Mutating an antibody against a DUF3892 protein

The starting design is an antibody Fv that sits against a bacterial DUF3892 domain-containing protein, touching it with both heavy and light loops.

Target: MADFCITAVKYDKEHDRIAWVQAREELGRDKVGPWRWVSRVFAVDLIRMGKASFQTRTQDRNGNWVKGAPVVVYADKFLTTEGNRTERDNLGELPEVS

Starting design: VH: EVQLVESGAEVKKPGSSVKVSCMASGGSINNDETSWVRQAPGQGLEWMGGIIPIIDAENYAQKFQGRVTITADASTSTVYMELSSLRSEDTAVYYCARVGQEEVSPGNGDAMGVWGQGTTVTVSS VL: QSALTQPASLSGSPGQSITISCSGSSSVVVNFYALSWYQQHPGKAPKLIIYDVSNRPSGVSDRLSGSKSGTTASLTISGLQAEDEADYYCSSLARLNHRVFGGGTKLTVL

Here is the predicted structure of the unmutated complex.
């Protein structure tokens, strides 16, 4: 089980890079903690340093937090899920904040 | 302990603008959402919009899109709501409320846990 | 038409229990796991009384309880007292960072 889940993203002004991720502590039994907005750069640093692990979660129609995919760092700076080889941030179908 | 202090009552003419302030004490405004909620006389609560300053995110209810602007000044711990092109139906009490981490919202951090006392805005000729 | 529907008014006698409903519409998805309730006495700001469907903040009477079933949330007040006479609002998220309120329920204690 990951240490944190990512539940939403904010892209930069040009919608090129994820600037912020909404992180929540994984509390076990599909429960999650309150949201925190964390910079992409800091999340990348934590993952690269082996200090924290992240996975995605989305809400189903009933509001349950459904486990997604492990978050990895590609090319030392991109937040993505396993198997993605494109040099861009890509956490799947997470909600975006404008 | 976070507390929200709003600016004083305002009397405005139709067609003008009003800017209500919400100053936080006991914590930073950057990491939390500040929401604005209004209540016309004898009516219910109506969400207008909110801001999360650290991520530069502003969200507005569709009804107010284009007339409301929410801004933040971290150096004074103050959030502002400006409503333009005022009409008589904008006569209401305007509340700010905080949503966020630990001390302002219990649990998952989605509830409006701390409220200002409200600012009465009266729009009349 | 609000995305959350509440009865406009309810009444009860001291000592009774009442339940205020808050129902989602079929046309708007609302996150009922983040549903909260607010109590507002005349001339005062709203006060959070229930968060995350069923939890009470510190200092809120255990006579107040929340629950949900499907797209309907309920606030139950047992042992009604005069101080429970107020307006009650449910609220949650229609989507990320977009909030909605129910129309409110005026509770009268007779």
């Amino acid at each position: 089980m990951a240490d944190f889940c990512i539940t939403a993203v904010k892209y930069d002004k040009e919608h090129d890079r994820i600037a912020w991720v909404q992180a929540r502590e994984e509390l076990g039994r599909d429960k999650v903690g309150p949201w925190r907005w964390v910079s992409r750069v800091f999340a990348v640093d934590l993952i690269r340093m082996g200090k924290a692990s992240f996975q995605t979660r989305t809400q189903d129609r009933n509001g349950n937090w459904v486990k997604g995919a492990p978050v990895v760092v590609y090319a030392d700076k991109f937040l993505t899920t396993e198997g993605n080889r494109t040099e861009r941030d890509n956490l799947g179908e997470l909600p975006e904040v404008s | 302990e976070v507390q929200l202090v709003e600016s004083g009552a305002e009397v405005k003419k139709p067609g003008s603008s009003v800017k209500v302030s919400c100053m936080a004490s006991g914590g930073s405004i950057n990491n939390d959402e500040t929401s604005w909620v209004r209540q016309a006389p004898g009516q219910g609560l109506e969400w207008m919009g909110g801001i999360i300053p650290i991520i530069d995110a502003e969200n507005y209810a569709q009804k107010f899109q284009g007339r409301v602007t929410i801004t933040a000044d971290a150096s004074t711990s103050t959030v502002y709501m400006e409503l333009s092109s005022l009409r008589s139906e904008d006569t209401a009490v305007y509340y700010c409320a905080r949503v966020g981490q630990e001390e302002v919202s219990p649990g998952n951090g989605d509830a409006m846990g701390v409220w200002g006392q409200g600012t009465t805005v009266t729009v009349s000729s | 038409q609000s995305a959350l529907t509440q009865p406009a008014s309810l009444s009860g006698s001291p000592g009774q229990s009442i339940t205020i409903s808050c129902s989602g519409s079929s046309s708007v998805v609302v996150n009922f796991y983040a549903l909260s309730w607010y109590q507002q006495h005349p001339g005062k700001a709203p006060k959070l009384i229930i968060y995350d469907v069923s939890n009470r903040p510190s200092g809120v009477s255990d006579r107040l309880s929340g629950s949900k079933s499907g797209t309907t949330a309920s606030l139950t007040i047992s042992g009604l007292q005069a101080e429970d006479e107020a307006d009650y609002y449910c609220s949650s998220l229609a989507r990320l960072n977009h909030r909605v309120f129910g129309g409110g329920t005026k509770l009268t204690v007779l």

All structures and binding effects here come from computation, not experiment. Numbering runs sequentially along each chain.

In CDR-H2, heavy I52, I54 and I55 cover target W20 and W37. In CDR-H3, heavy E102 forms a salt bridge with target R36, while the backbones of heavy N108 and G109 hydrogen-bond to target R24 and W35. Light Y33 meets target G63 and N64, and light L96 rests against target A8, P95 and V97. Each mutant is compared with the template, the best design so far.

1. Does the heavy V104L mutant bind the target more tightly than the template? Prediction: No, binding is weaker. Neither side chain at this CDR-H3 position steadily touches the target, but heavy N108 loses its backbone bond to target R24. Leucine may shift the loop.

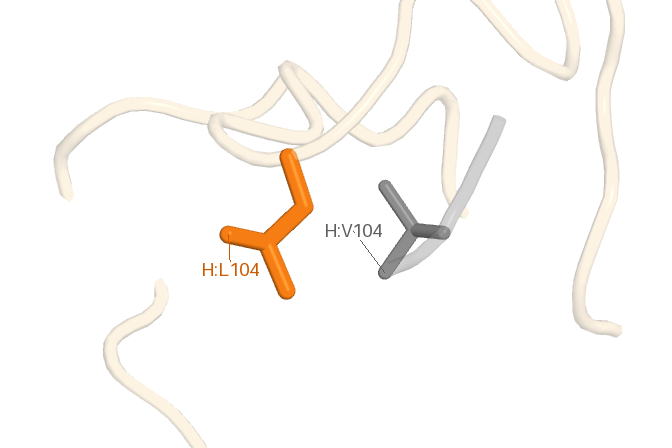
Heavy V104L, old side chain gray and new orange, with no target residue (blue elsewhere) near enough to draw. Throughout, dashed lines are the polar contacts of just the one model drawn; only those that persist from model to model count as bonds in the text.

2. Assume heavy S105D is introduced. Does binding drop? Prediction: No, it stays level. Like serine, aspartate finds no steady partner. The bond from heavy N108 to target R24 goes, perhaps offset by new packing of heavy I55 against target K10.

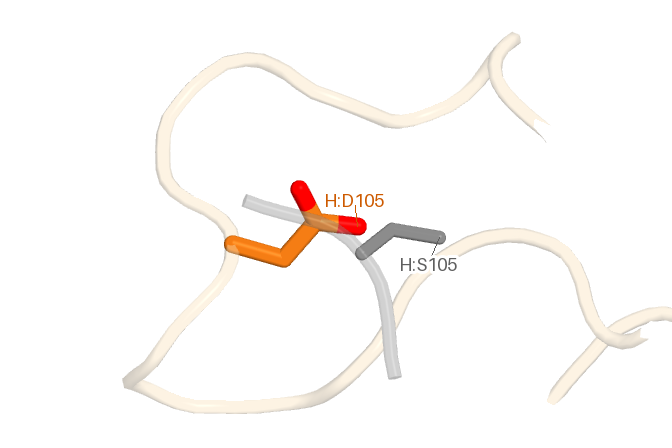
Heavy S105D, with no target residue nearby.

3. How does a mutant with heavy D110Y, light V29I and light Y33H fare? Prediction: It fares better, and becomes the template. Heavy D110 only grazes the target, whereas the longer tyrosine hydrogen-bonds to target Q59. Light H33 gives up the bond to target N64 but settles against that loop, bonding to the backbone of target D60, R61 and G63. Light I29 makes no steady contact. Heavy N59 and N108 also gain bonds to target S98 and W65, respectively. No single mutation can take the credit.

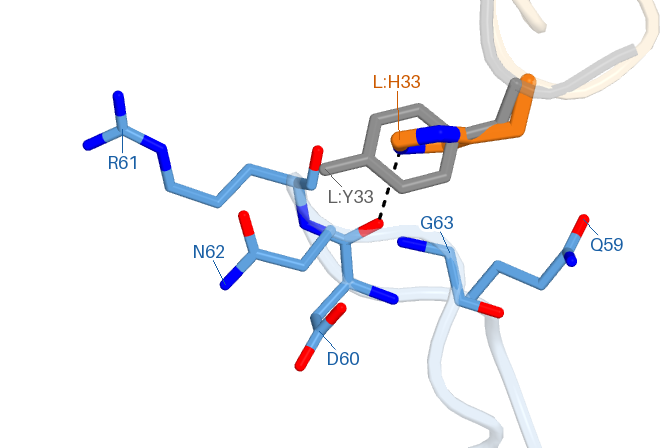
Light Y33H beside target Q59 through G63.

4. Is heavy V104L the better binder on this new template? Prediction: No, far worse. Leucine again finds no partner, and the new bonds to target S98 and W65 disappear. Both results suggest that the branched valine helps shape CDR-H3.

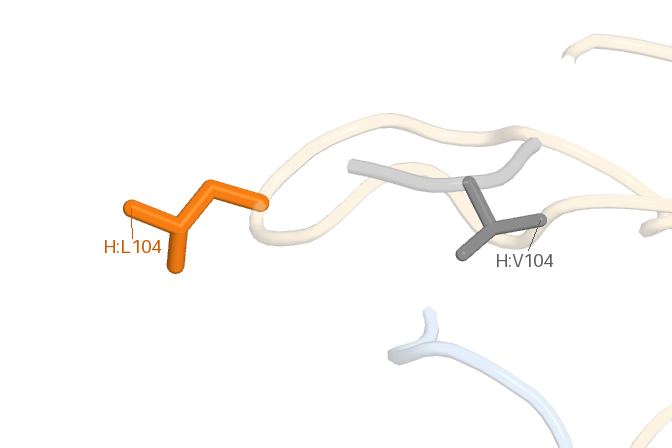
Heavy V104L, with no target residue in range.

5. Would light A34Y compromise the hold on the target? Prediction: Unlikely; the hold tightens, and the mutation is kept. Alanine makes no steady contact, but tyrosine both lies against target Q59 and hydrogen-bonds to it. Heavy Y110 moves its bond from target Q59 to Q22 and leans on target W35. Both tyrosines seem to put ring and hydroxyl to use.

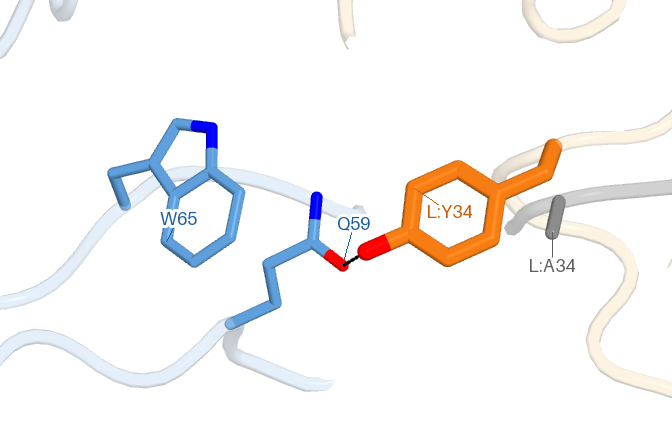
Light A34Y with target Q59 and W65.

6. Does combining heavy D32N, heavy I52L and light L96F give tighter binding? Prediction: No, it is far weaker. In the template, the two heavy residues skim target W35 and W37, while light L96 fits against target P95 and V97. The mutant cannot be placed reliably, so contacts cannot explain the loss.

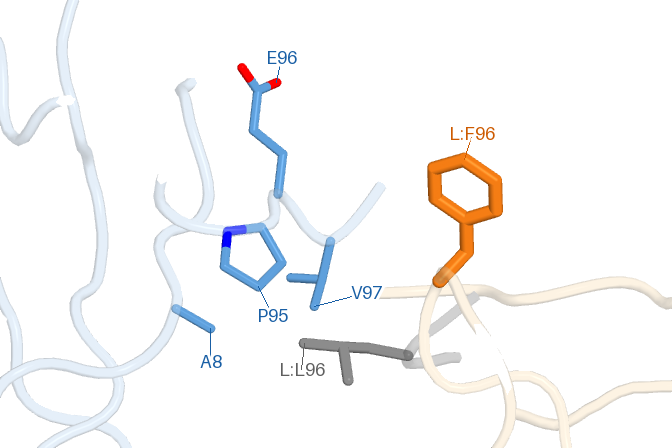
Light L96F with target A8, P95, E96 and V97.

7. Suppose heavy G100I is made. Does binding fall? Prediction: No, it stays level. Glycine brushes target W35, and isoleucine has no lasting contact. Heavy Q101 switches its hydrogen bond from target R36 to the W35 backbone, among other shifts that may cancel out. The template stands.

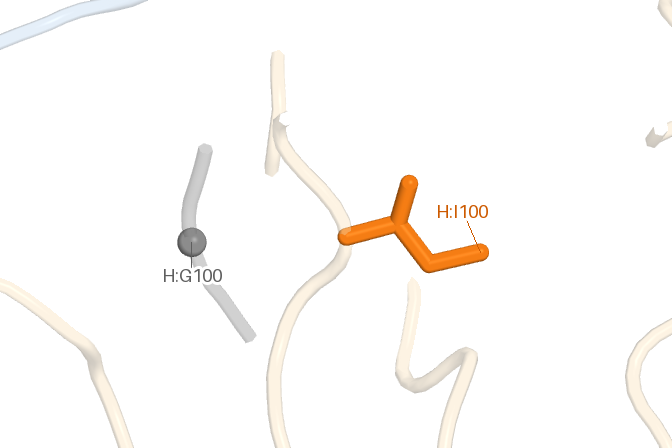
Heavy G100I, with no target residue close by.

8. How do heavy I54S, E102I and G109F together fare against the template? Prediction: Far worse. The small, polar serine gives up most of the packing on target W20, heavy I102 leaves target P34, and heavy F109 loses the backbone bond to target W35. Neighboring heavy N108 loses its bonds too, so the loop may need glycine's flexibility, though the blame cannot be divided.

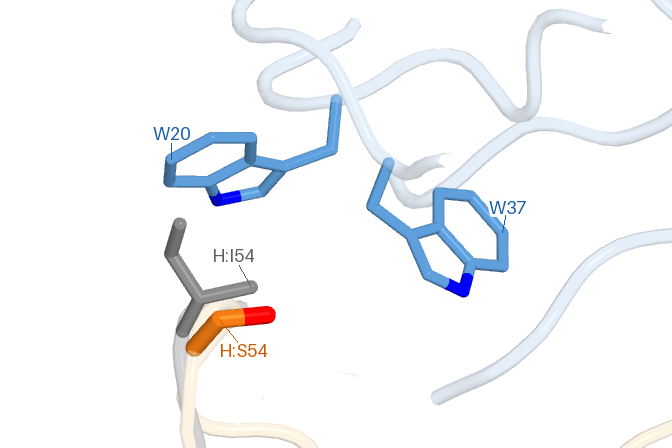
Heavy I54S with target W20 and W37.

9. Is the mutant with heavy A57S, heavy V99P and light N97G the better binder? Prediction: No, far worse. The original residues lie by target K10, W35 and V97, respectively, and the mutant has no trustworthy pose. Proline restricts a backbone and glycine loosens it, so altered loops are plausible but unproven.

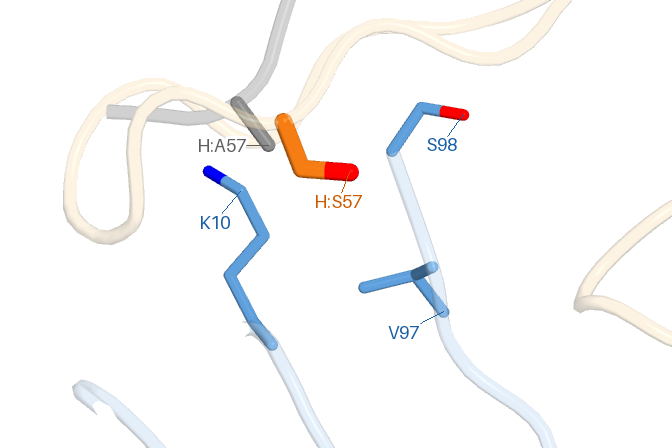
Heavy A57S with target K10, V97 and S98.

10. Would heavy Q101M, heavy N108D and light N97W compromise the hold? Prediction: Yes, severely. Light W97 keeps contact with target V97 and adds target A8 and the E96 backbone. However, heavy M101 loses the hydrogen bond to target R36, and heavy D108 loses those to target R24 and W65. The polar losses may outweigh the added packing.

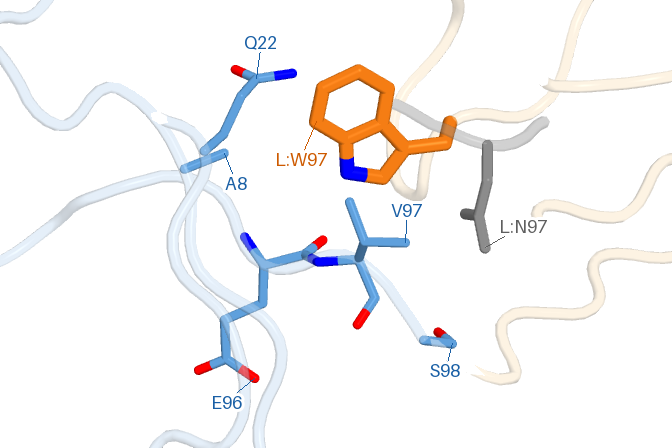
Light N97W with target A8, Q22, E96, V97 and S98.

11. Does heavy A57S alone bind more tightly than the template? Prediction: Yes, and it is carried forward. Alanine rests against target K10, whereas serine's hydroxyl allows a bond to the backbone of target S98. Light H33 also engages target Q59. The loss in mutant 9 therefore probably arises from the accompanying mutations.

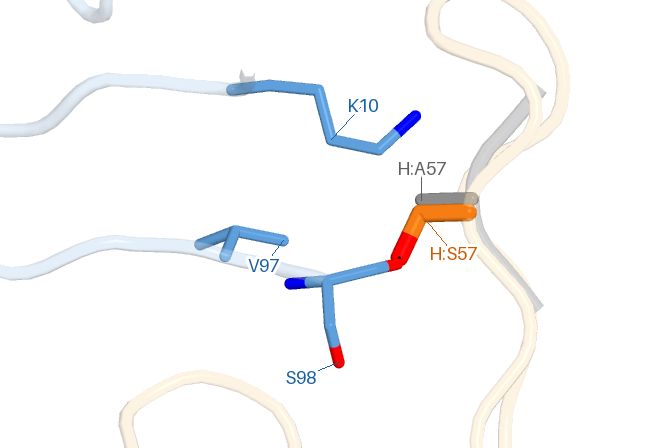
Heavy A57S beside target K10, V97 and S98.

12. Assume heavy S105D is introduced now. Does binding drop? Prediction: Yes, it drops. The position still has no steady partner, but heavy N108 loses its bond to target W65 and light H33 releases target Q59. The starting design lacks both contacts, which may be why it tolerates this mutation.

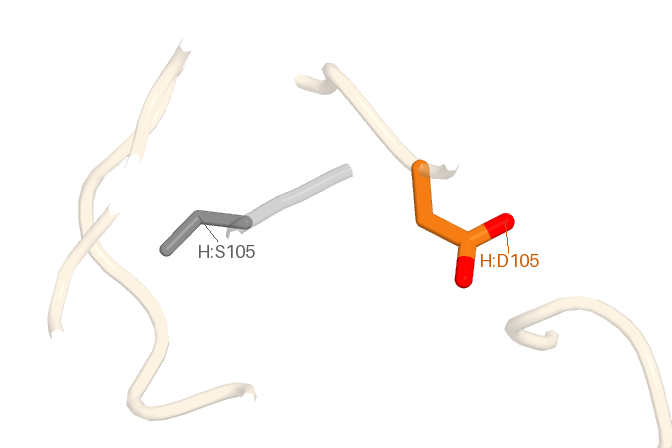
Heavy S105D, with no target residue in range.

13. How does light R95K fare against the template? Prediction: About equally, so it is not kept. The positive charge is preserved, and neither side chain at this CDR-L3 position steadily engages the target.

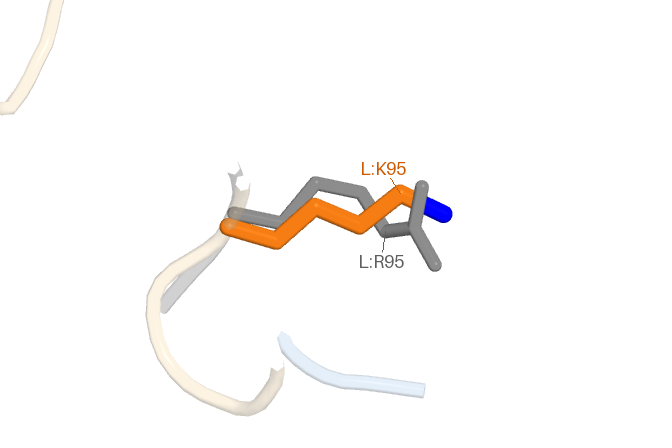
Light R95K, with no target residue nearby.

14. Is heavy S57R the better binder? Prediction: No, far worse. Arginine trades the bond to target S98 for packing against target V97, while light L96 and N97 lose their grip on that patch. The long side chain appears to crowd out CDR-L3.

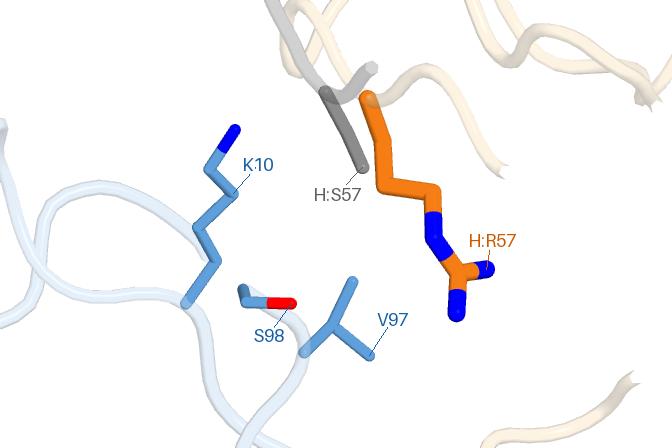
Heavy S57R with target K10, V97 and S98.

15. Would light V30E compromise the hold? Prediction: Unlikely; the hold stays about the same, and the template stands. Valine has no steady contact, while glutamate forms a salt bridge with target R61. The cost of taking both charges from water may cancel the gain.

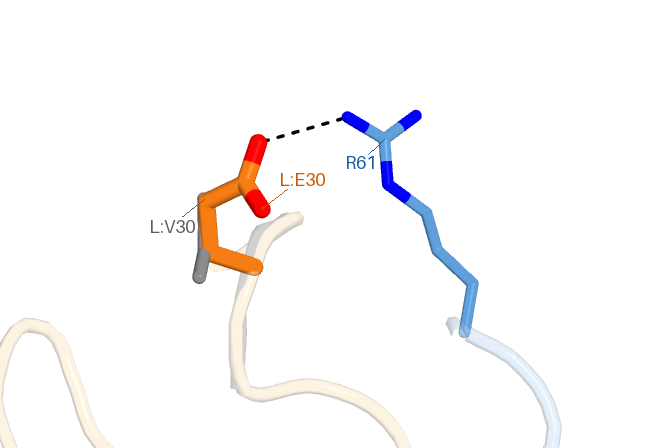
Light V30E with target R61.

The best design is mutant 11, predicted to bind far better than the start. It carries heavy A57S and D110Y with light V29I, Y33H and A34Y.

Final design: VH: EVQLVESGAEVKKPGSSVKVSCMASGGSINNDETSWVRQAPGQGLEWMGGIIPIIDSENYAQKFQGRVTITADASTSTVYMELSSLRSEDTAVYYCARVGQEEVSPGNGYAMGVWGQGTTVTVSS VL: QSALTQPASLSGSPGQSITISCSGSSSVIVNFHYLSWYQQHPGKAPKLIIYDVSNRPSGVSDRLSGSKSGTTASLTISGLQAEDEADYYCSSLARLNHRVFGGGTKLTVL

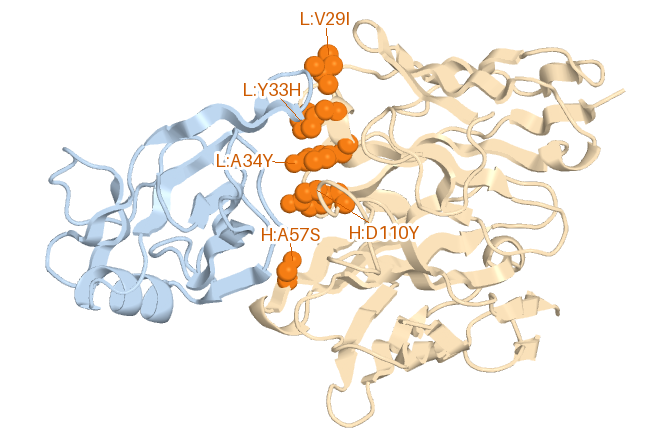
The final complex, target pale blue and binder pale orange, with mutated side chains as orange spheres.

The predictions favor aliphatic side chains on the target's hydrophobic patches: heavy I54 and I55 around target W20 and W37, and light L96 on target P95 and V97. Elsewhere they favor rings that can hydrogen-bond, with light H33 and Y34 at target Q59 and heavy Y110 at target Q22 and W35, plus the small hydroxyl of heavy S57 at target S98. Only light A34Y and heavy A57S show gains in isolation.

They also favor keeping heavy N108 and G109, which tie CDR-H3 to target R24, W65 and W35. They disfavor a bulky arginine at heavy 57 and, in the improved designs, leucine at heavy 104 or aspartate at heavy 105, even though those two positions make no steady contact with the target.